Scientist: The surface this minibinder covers is a patch of helices, strands and loops on an oxidoreductase from Actinomycetes.

The target, possibly one domain of the enzyme, is: MGEPGVSAFEKLVALLNYPMFVVTTQSNGITAGCLVGFACQASIRPPRFLVGLSPQNHTFRIAADATHLAVHVFDIEHIDLVELFGSQTGDETNKFDRCRWHRGPAQLPILDDAAAWFVGRILDRFSLGDHVGHLLEPLGGDPPSEEEQWVSFDDVRSLDPGHEA

The 68-residue starting binder is: QYSLAEMGFKDVLEYLEYLYEEALELYERWKREGDSPNAVRAIKNHADQILKRIEYYRKNPEKNYEFR

A model of the two together, with the target as the first chain:
């Protein structure tokens, strides 16, 4: 039996349901994006948002040269786009051929079918374990136009084991 | 989602050494591929932070617990 505190944490986490985000970025004209679950607001004043990216994900590699990230939420009608960005592929350009998007602030790819999105400036990066945290200063975006139920972890739980949350 | 014990790791130090080797493999590969200096630096900084955690457990072996 492992440490009692670790087992309790693992059992608690298995019951959690949390929002899922699609994070996009660009650097040197190369776009990338992935599904992210390790993300949350990290400060109220000043407002800060934290995004964890795995170094195994191509998006991390592109984000290393980036100054900004775009963070998107989707309603359930667009679960297929959430699944697209959560798929384990080595070529991020294929994802962007299969969705509608445009260049937004800082030339970031903004996904046209997102329910809401915002752009953040990357202030700092730090190791979290098997992910690297990216601390964002929120700048602006497109708020949701109506109350909606956004895609959460429970909606995508059956994706490939070990997929980036 | 698999626990670290189910993935075959005995203790914290063994897992951190695995993460460190993964980060070093990415570092060497991205260097060899001529990746941008920022990408190479990002993965190296990540590896260095893992190494600090490894050194912590090597200096504090009573903190190095098993995953079972």
């Amino acid at each position: 039996m492992g440490e009692p505190g670790v087992s309790a944490f693992e059992k608690l986490v298995a019951l959690l349901n949390y929002p899922m985000f699609v994070v996009t970025t660009q650097s040197n004209g190369i776009t990338a994006g992935c599904l992210v679950g390790f993300a949350c607001q990290a400060s109220i004043r000043p407002p800060r948002f934290l995004v964890g990216l795995s170094p195994q994900n191509h998006t991390f590699r592109i984000a290393a040269d980036a100054t900004h990230l775009a963070v998107h939420v989707f309603d359930i009608e667009h679960i297929d786009l959430v699944e697209l960005f959560g798929s384990q592929t080595g070529d991020e350009t294929n994802k962007f051929d299969r969705c509608r998007w445009h260049r937004g602030p800082a030339q970031l790819p903004i996904l046209d079918d997102a329910a809401a999105w915002f752009v953040g400036r990357i202030l700092d990066r730090f190791s979290l374990g098997d992910h690297v945290g990216h601390l964002l200063e929120p700048l602006g975006g497109d708020p949701p136009s109506e109350e909606e139920q956004w895609v959460s972890f429970d909606d995508v739980r059956s994706l490939d084991p070990g997929h980036e949350a | 989602q698999y626990s670290l014990a189910e993935m075959g790791f005995k203790d914290v130090l063994e897992y951190l050494e695995y993460l460190y080797e993964e980060a070093l493999e990415l570092y060497e590969r991205w260097k060899r591929e001529g990746d941008s200096p920022n990408a190479v630096r990002a993965i190296k900084n990540h590896a260095d932070q893992i190494l600090k955690r490894i050194e912590y457990y090597r200096k504090n072996p009573e903190k190095n617990y098993e995953f079972r």

How do they meet?

Colleague: Every structure and effect on binding here is computed rather than measured, reflecting a prediction model's judgement of the interface. The binder's two helices lay nonpolar side chains against target P55 and F60, with polar contacts to target R61, D65 and S127. All mutations are in the binder, and each variant is compared with the baseline, the best design so far.

Scientist: Binder I50 grazes target S127, while Y2 and F67 have no regular partner. What's the verdict on Y2→M + I50→E + F67→N?

Colleague: Strongly detrimental, by prediction. The variant cannot be placed reliably on the target. A charge at the interface edge may be costly, or losing the aromatic rings may loosen the binder's fold.

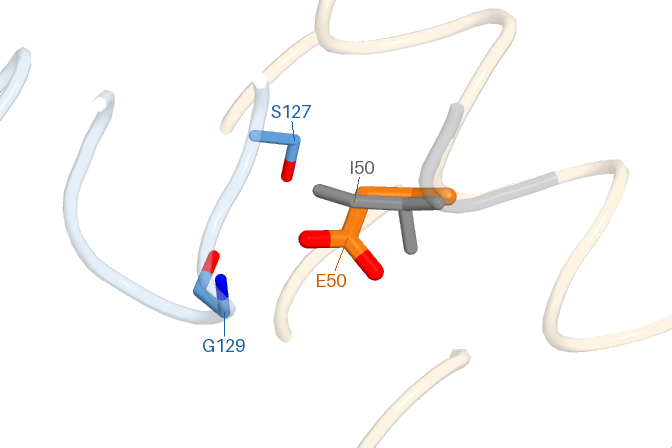
I50→E near target S127 and G129, overlaid on the baseline pose, with the old side chain gray, the new one orange and target residues blue. The close-ups each come from a single predicted structure, whose polar contacts are dashed; the text follows the consensus of the predictions, so the two can differ.

Scientist: In the first helix, L26 rests on target P55. How's binding affected by L26→V + F67→M?

Colleague: Negatively, and by a wide predicted margin, with no dependable binding arrangement. Valine is shorter and less comfortable in a helix, so it may miss the proline, though the tail mutation could contribute.

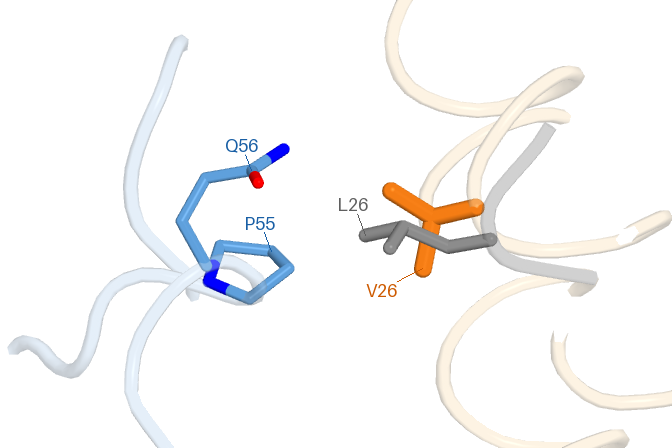
L26→V beside target P55 and Q56.

Scientist: H46, in the second helix, touches target P55 and V132 and hydrogen-bonds to S127. Binder Q1 has no lasting contact. Does Q1→Y + H46→L hurt or help?

Colleague: It is predicted to hurt badly, leaving the binder's position uncertain. Histidine offers both a flat ring and hydrogen bonding, and leucine's lack of either is the likelier cause.

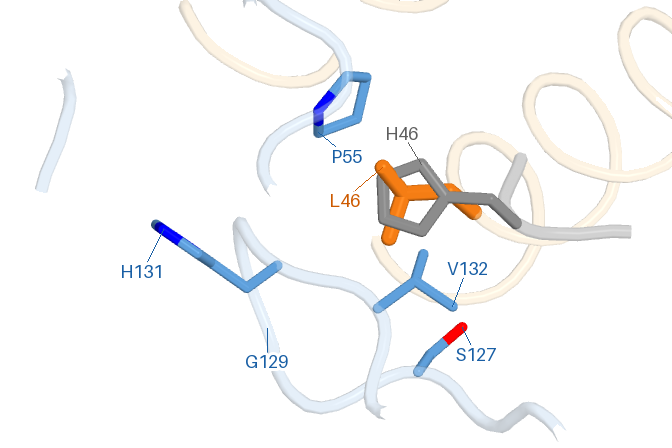
H46→L among target P55, S127, H131 and V132.

Scientist: A39, also in the second helix, brushes target R61 and A64. What happens when the binder carries A39→V + I50→K?

Colleague: Binding probably deteriorates sharply, and no clear complex emerges. Valine may crowd a spot that suits alanine, or position 50 may need to stay nonpolar.

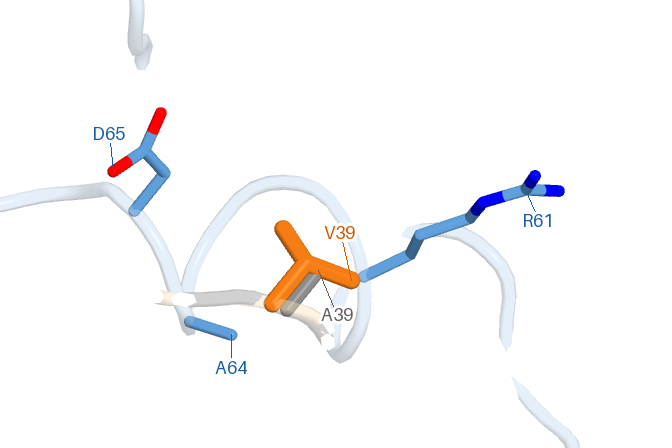
A39→V near target R61, A64 and D65.

Scientist: Binder E33 forms a salt bridge with target R61, N38 hydrogen-bonds to target D65, and I43 lies against target P55. How does E33→R + N38→K + I43→M affect the thermodynamic favourability of binding?

Colleague: It goes down steeply in the prediction, which offers no trustworthy placement. Arginine would face another positive charge at target R61, a plausible penalty, but the other mutations also disturb contact residues.

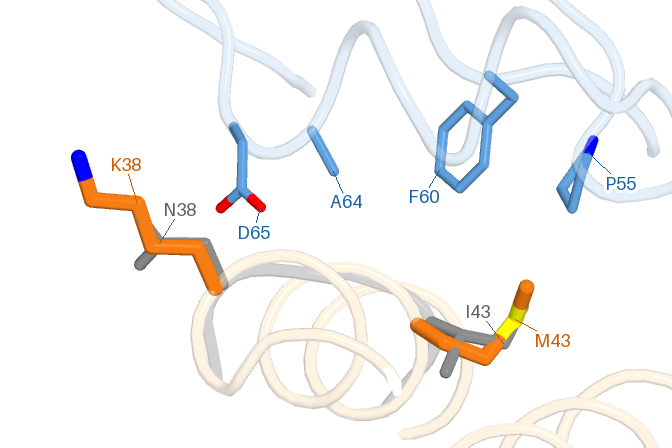
N38→K + I43→M with target P55, F60, A64 and D65.

Scientist: Binder S3 skims target E10, L26 meets target P55, and the terminal R68 just reaches target G2 and E3. Should I expect S3→T + L26→F + R68→D to leave binding intact, or change it?

Colleague: Expect a change for the better, making this the new baseline. F26 covers target P55 and Q56, D68 hydrogen-bonds to the backbone of target S7, and T3 has no stable contact. Binder D35 and H46 lose their packing against target R61 and P55, respectively. The broader ring and a carboxylate able to accept a backbone hydrogen bond may both help.

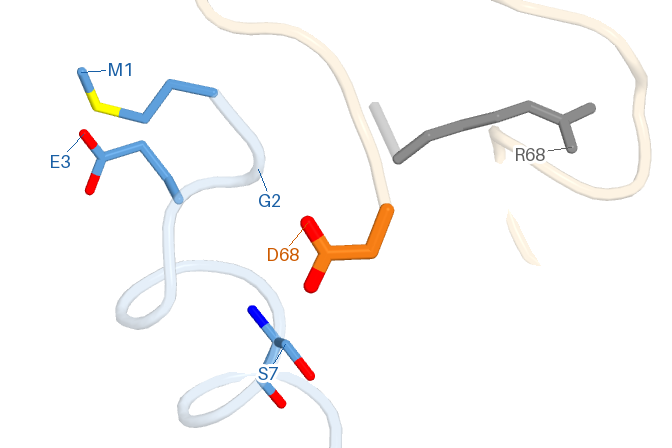
R68→D near target M1, G2, E3 and S7.

Scientist: Binder E22 now hydrogen-bonds to target Q56, E33 and N38 hold target R61 and D65, and E66 grazes target E3. Your verdict on E22→A + E33→Q + N38→D + E66→D?

Colleague: Highly detrimental, as modelled, with the docking unresolved. Removing a hydrogen bond and a salt bridge while putting an acid beside target D65 could all contribute.

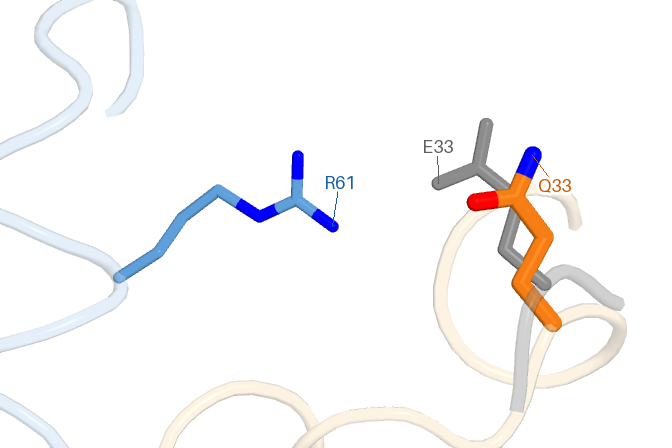
E33→Q beside target R61, overlaid on the baseline pose.

Scientist: D35, in the loop between the helices, pairs with target R61, while A42 and I43 sit against target F60 and P55. How's binding affected by D35→Y + A42→M + I43→V?

Colleague: Very negatively, the prediction says. Y35 leans on target R61, M42 spans target F60, A64 and R125, and V43 meets target F60 instead of P55. Binder L19 gains contact with target G129. However, neither position 33 nor 35 keeps its salt bridge to R61, and the added packing apparently cannot compensate.

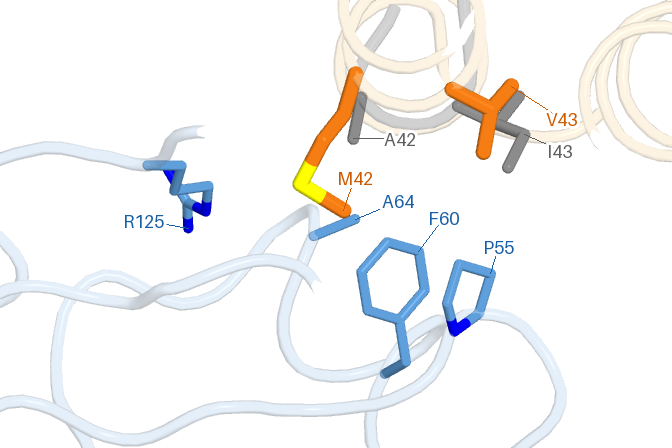
A42→M + I43→V with target P55, F60, A64 and R125.

Scientist: With A42 against target F60 and E66 faintly touching target E3, does A42→L + E66→K hurt or help?

Colleague: It hurts predicted binding. L42 reaches target F60, A64 and R125, while K66 has no regular partner. Binder Y15 gains a hydrogen bond to target D130 and E22 settles against target Q56, but N38 loses its packing with target D65. These contacts don't clearly explain the decline or show which mutation causes it.

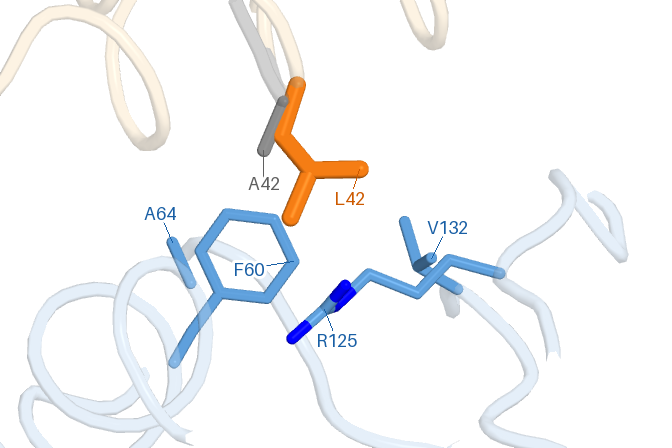
A42→L among target F60, A64, R125 and V132.

Scientist: F26 covers target P55 and Q56, D35 pairs with target R61, and N38 bonds to target D65. What happens with F26→R + D35→E + N38→L?

Colleague: Binding probably deteriorates greatly, and the binder finds no convincing position. Arginine may cover the proline less well than a ring does, and leucine's side chain cannot hydrogen-bond to the aspartate.

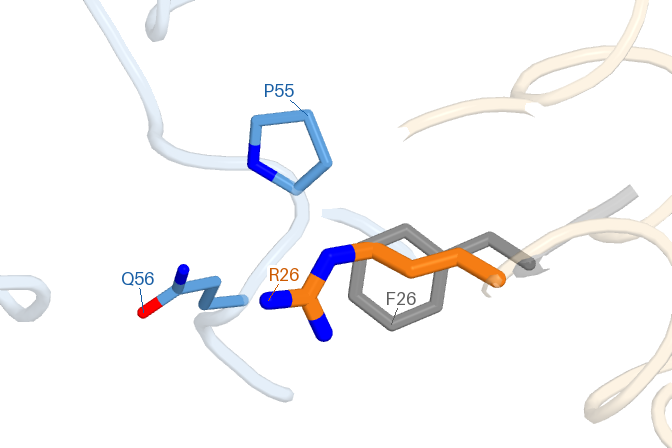
F26→R beside target P55 and Q56.

Scientist: W30, in the first helix, lies against target F60 and R61, and N38 against target D65. How does the favourability of binding respond to W30→Q + N38→V?

Colleague: It is computed to fall a long way, with no reliable complex to inspect. Losing the aromatic surface, the asparagine's hydrogen bond, or both could account for that.

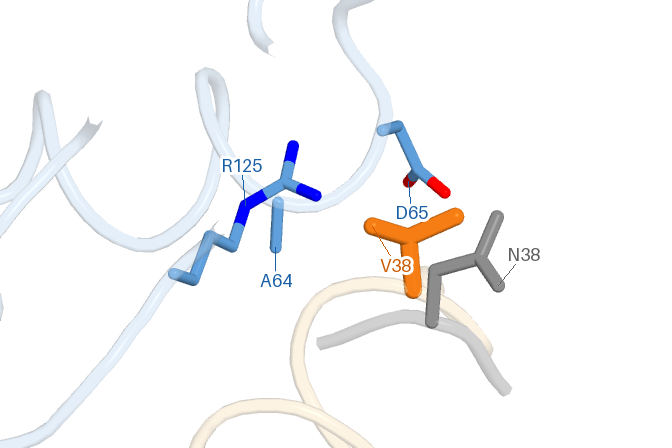
N38→V near target A64, D65 and R125, overlaid on the baseline pose.

Scientist: Binder R29 and P37 have no consistent contacts, while W30 and A42 both meet target F60. Should I expect R29→K + W30→F + P37→E + A42→L to change binding?

Colleague: Yes, for the better in the prediction, so this becomes the baseline. F30 keeps target F60 and R61, and L42 again spans target F60, A64 and R125. E37 stays free, and K29 sits near the like charge of target R61. Binder L4 gains a backbone hydrogen bond with target E10, and F67 and D68 settle against target V6 and G5, though N38 again loses packing with target D65. Leucine at 42 appears in both a loss and a gain, so its company seems to matter. Perhaps it fits better alongside the smaller ring at 30.

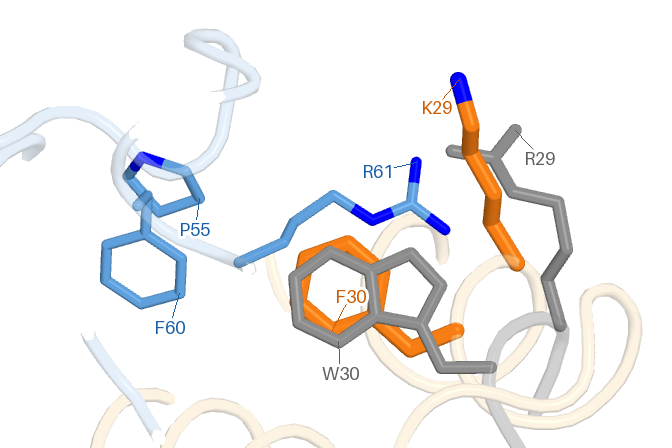
W30→F + R29→K with target P55, F60 and R61.

Scientist: Binder Y15 brushes target D130, and S36, in the connecting loop, hydrogen-bonds to target D65. Verdict on Y15→R + S36→K?

Colleague: Severely detrimental to predicted binding, with no settled placement. Positive charges near acids look attractive, but a long lysine may be unable to replace serine's close hydrogen bond. The arginine's share is unknown.

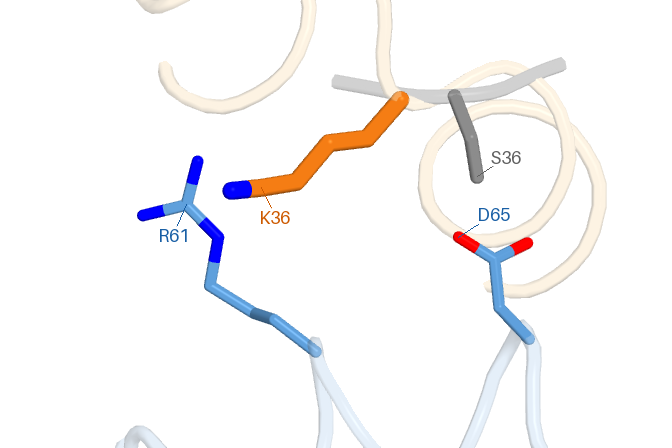
S36→K near target R61 and D65.

Scientist: F26 covers target P55 and Q56. A39 skims target R61 and A64, and I50 skims target S127 and G129. D68 nestles against target G5 and S7, hydrogen-bonding to the V6 and S7 backbone and the S7 side chain. How's binding affected by F26→N + A39→I + I50→E + D68→Q?

Colleague: Negatively, with a large predicted loss and an uncertain binding mode. Losing the ring and the tail's acidic side chain may matter, as may bulk at 39 or charge at 50.

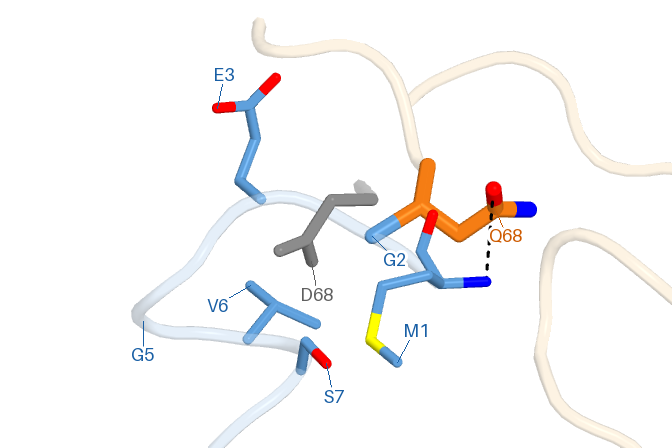
D68→Q with target residues including G5, V6 and S7.

Scientist: Y15 only grazes target D130, and N45, in the second helix, has no steady partner. Does Y15→L + N45→D hurt or help?

Colleague: It helps, by prediction, and both mutations join the baseline. Neither new residue consistently touches the target, so the contacts don't explain the gain.

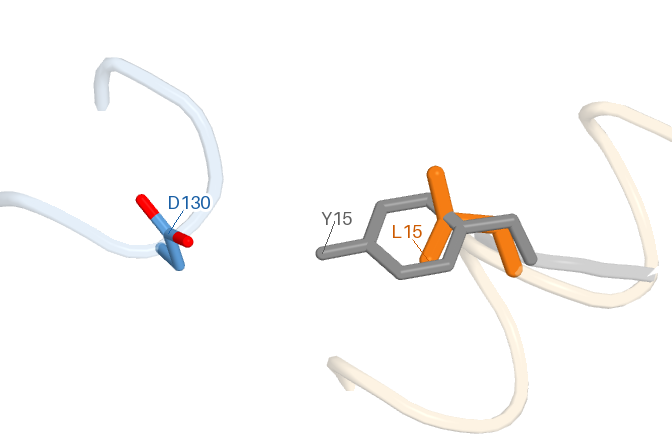
Y15→L near target D130.

Scientist: F30 rests on target F60 and R61, while H46 contacts target V132 and hydrogen-bonds to S127. What happens when the binder carries F30→Y + H46→I?

Colleague: Binding probably deteriorates a great deal, and the complex is poorly defined. Isoleucine, like leucine earlier, cannot supply histidine's hydrogen bond, although tyrosine's added hydroxyl could also interfere.

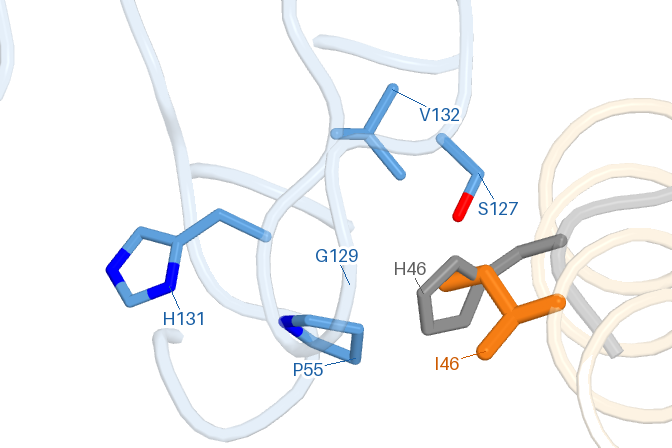
H46→I among target P55, S127, H131 and V132.

Scientist: Which design comes out best overall?

Colleague: The one carrying S3→T + Y15→L + L26→F + R29→K + W30→F + P37→E + A42→L + N45→D + R68→D. It is predicted to bind far better than the start, with a confidently modelled interface.

Its sequence is: QYTLAEMGFKDVLELLEYLYEEALEFYEKFKREGDSENAVRLIKDHADQILKRIEYYRKNPEKNYEFD

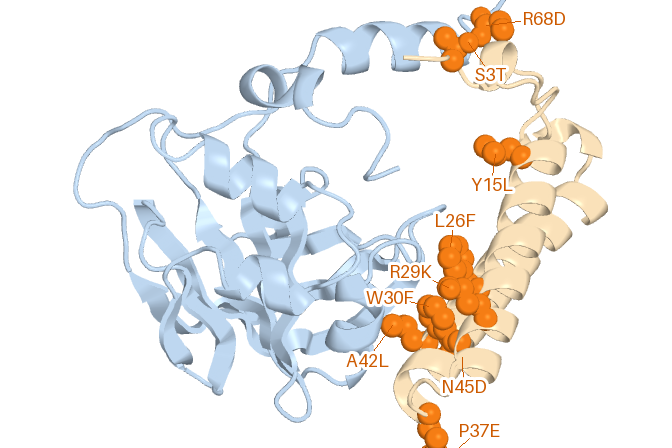
The final complex, with the target pale blue, the binder pale orange and side chains that differ from the start as orange spheres.

Scientist: So what does this target want from a binder?

Colleague: The predictions favour a nonpolar centre: phenylalanine at binder 26 over target P55 and Q56, phenylalanine at 30 against target F60 and R61, isoleucine at 43 on target P55 and, in suitable company, leucine at 42 by target F60.

Around it, they favour well-matched polar groups. Binder E33 and D35 supply acids for target R61, S36 and N38 offer short hydrogen-bonding side chains to target D65, and H46 and Q49 bond to target S127. At the tail, aspartate at 68 suits the backbone of target V6 and S7.

They argue against giving up the salt bridges to target R61, replacing binder N38, putting an aliphatic residue at 46, enlarging 39 or adding charge at 50. Since every variant combines mutations, each of these preferences is an inference.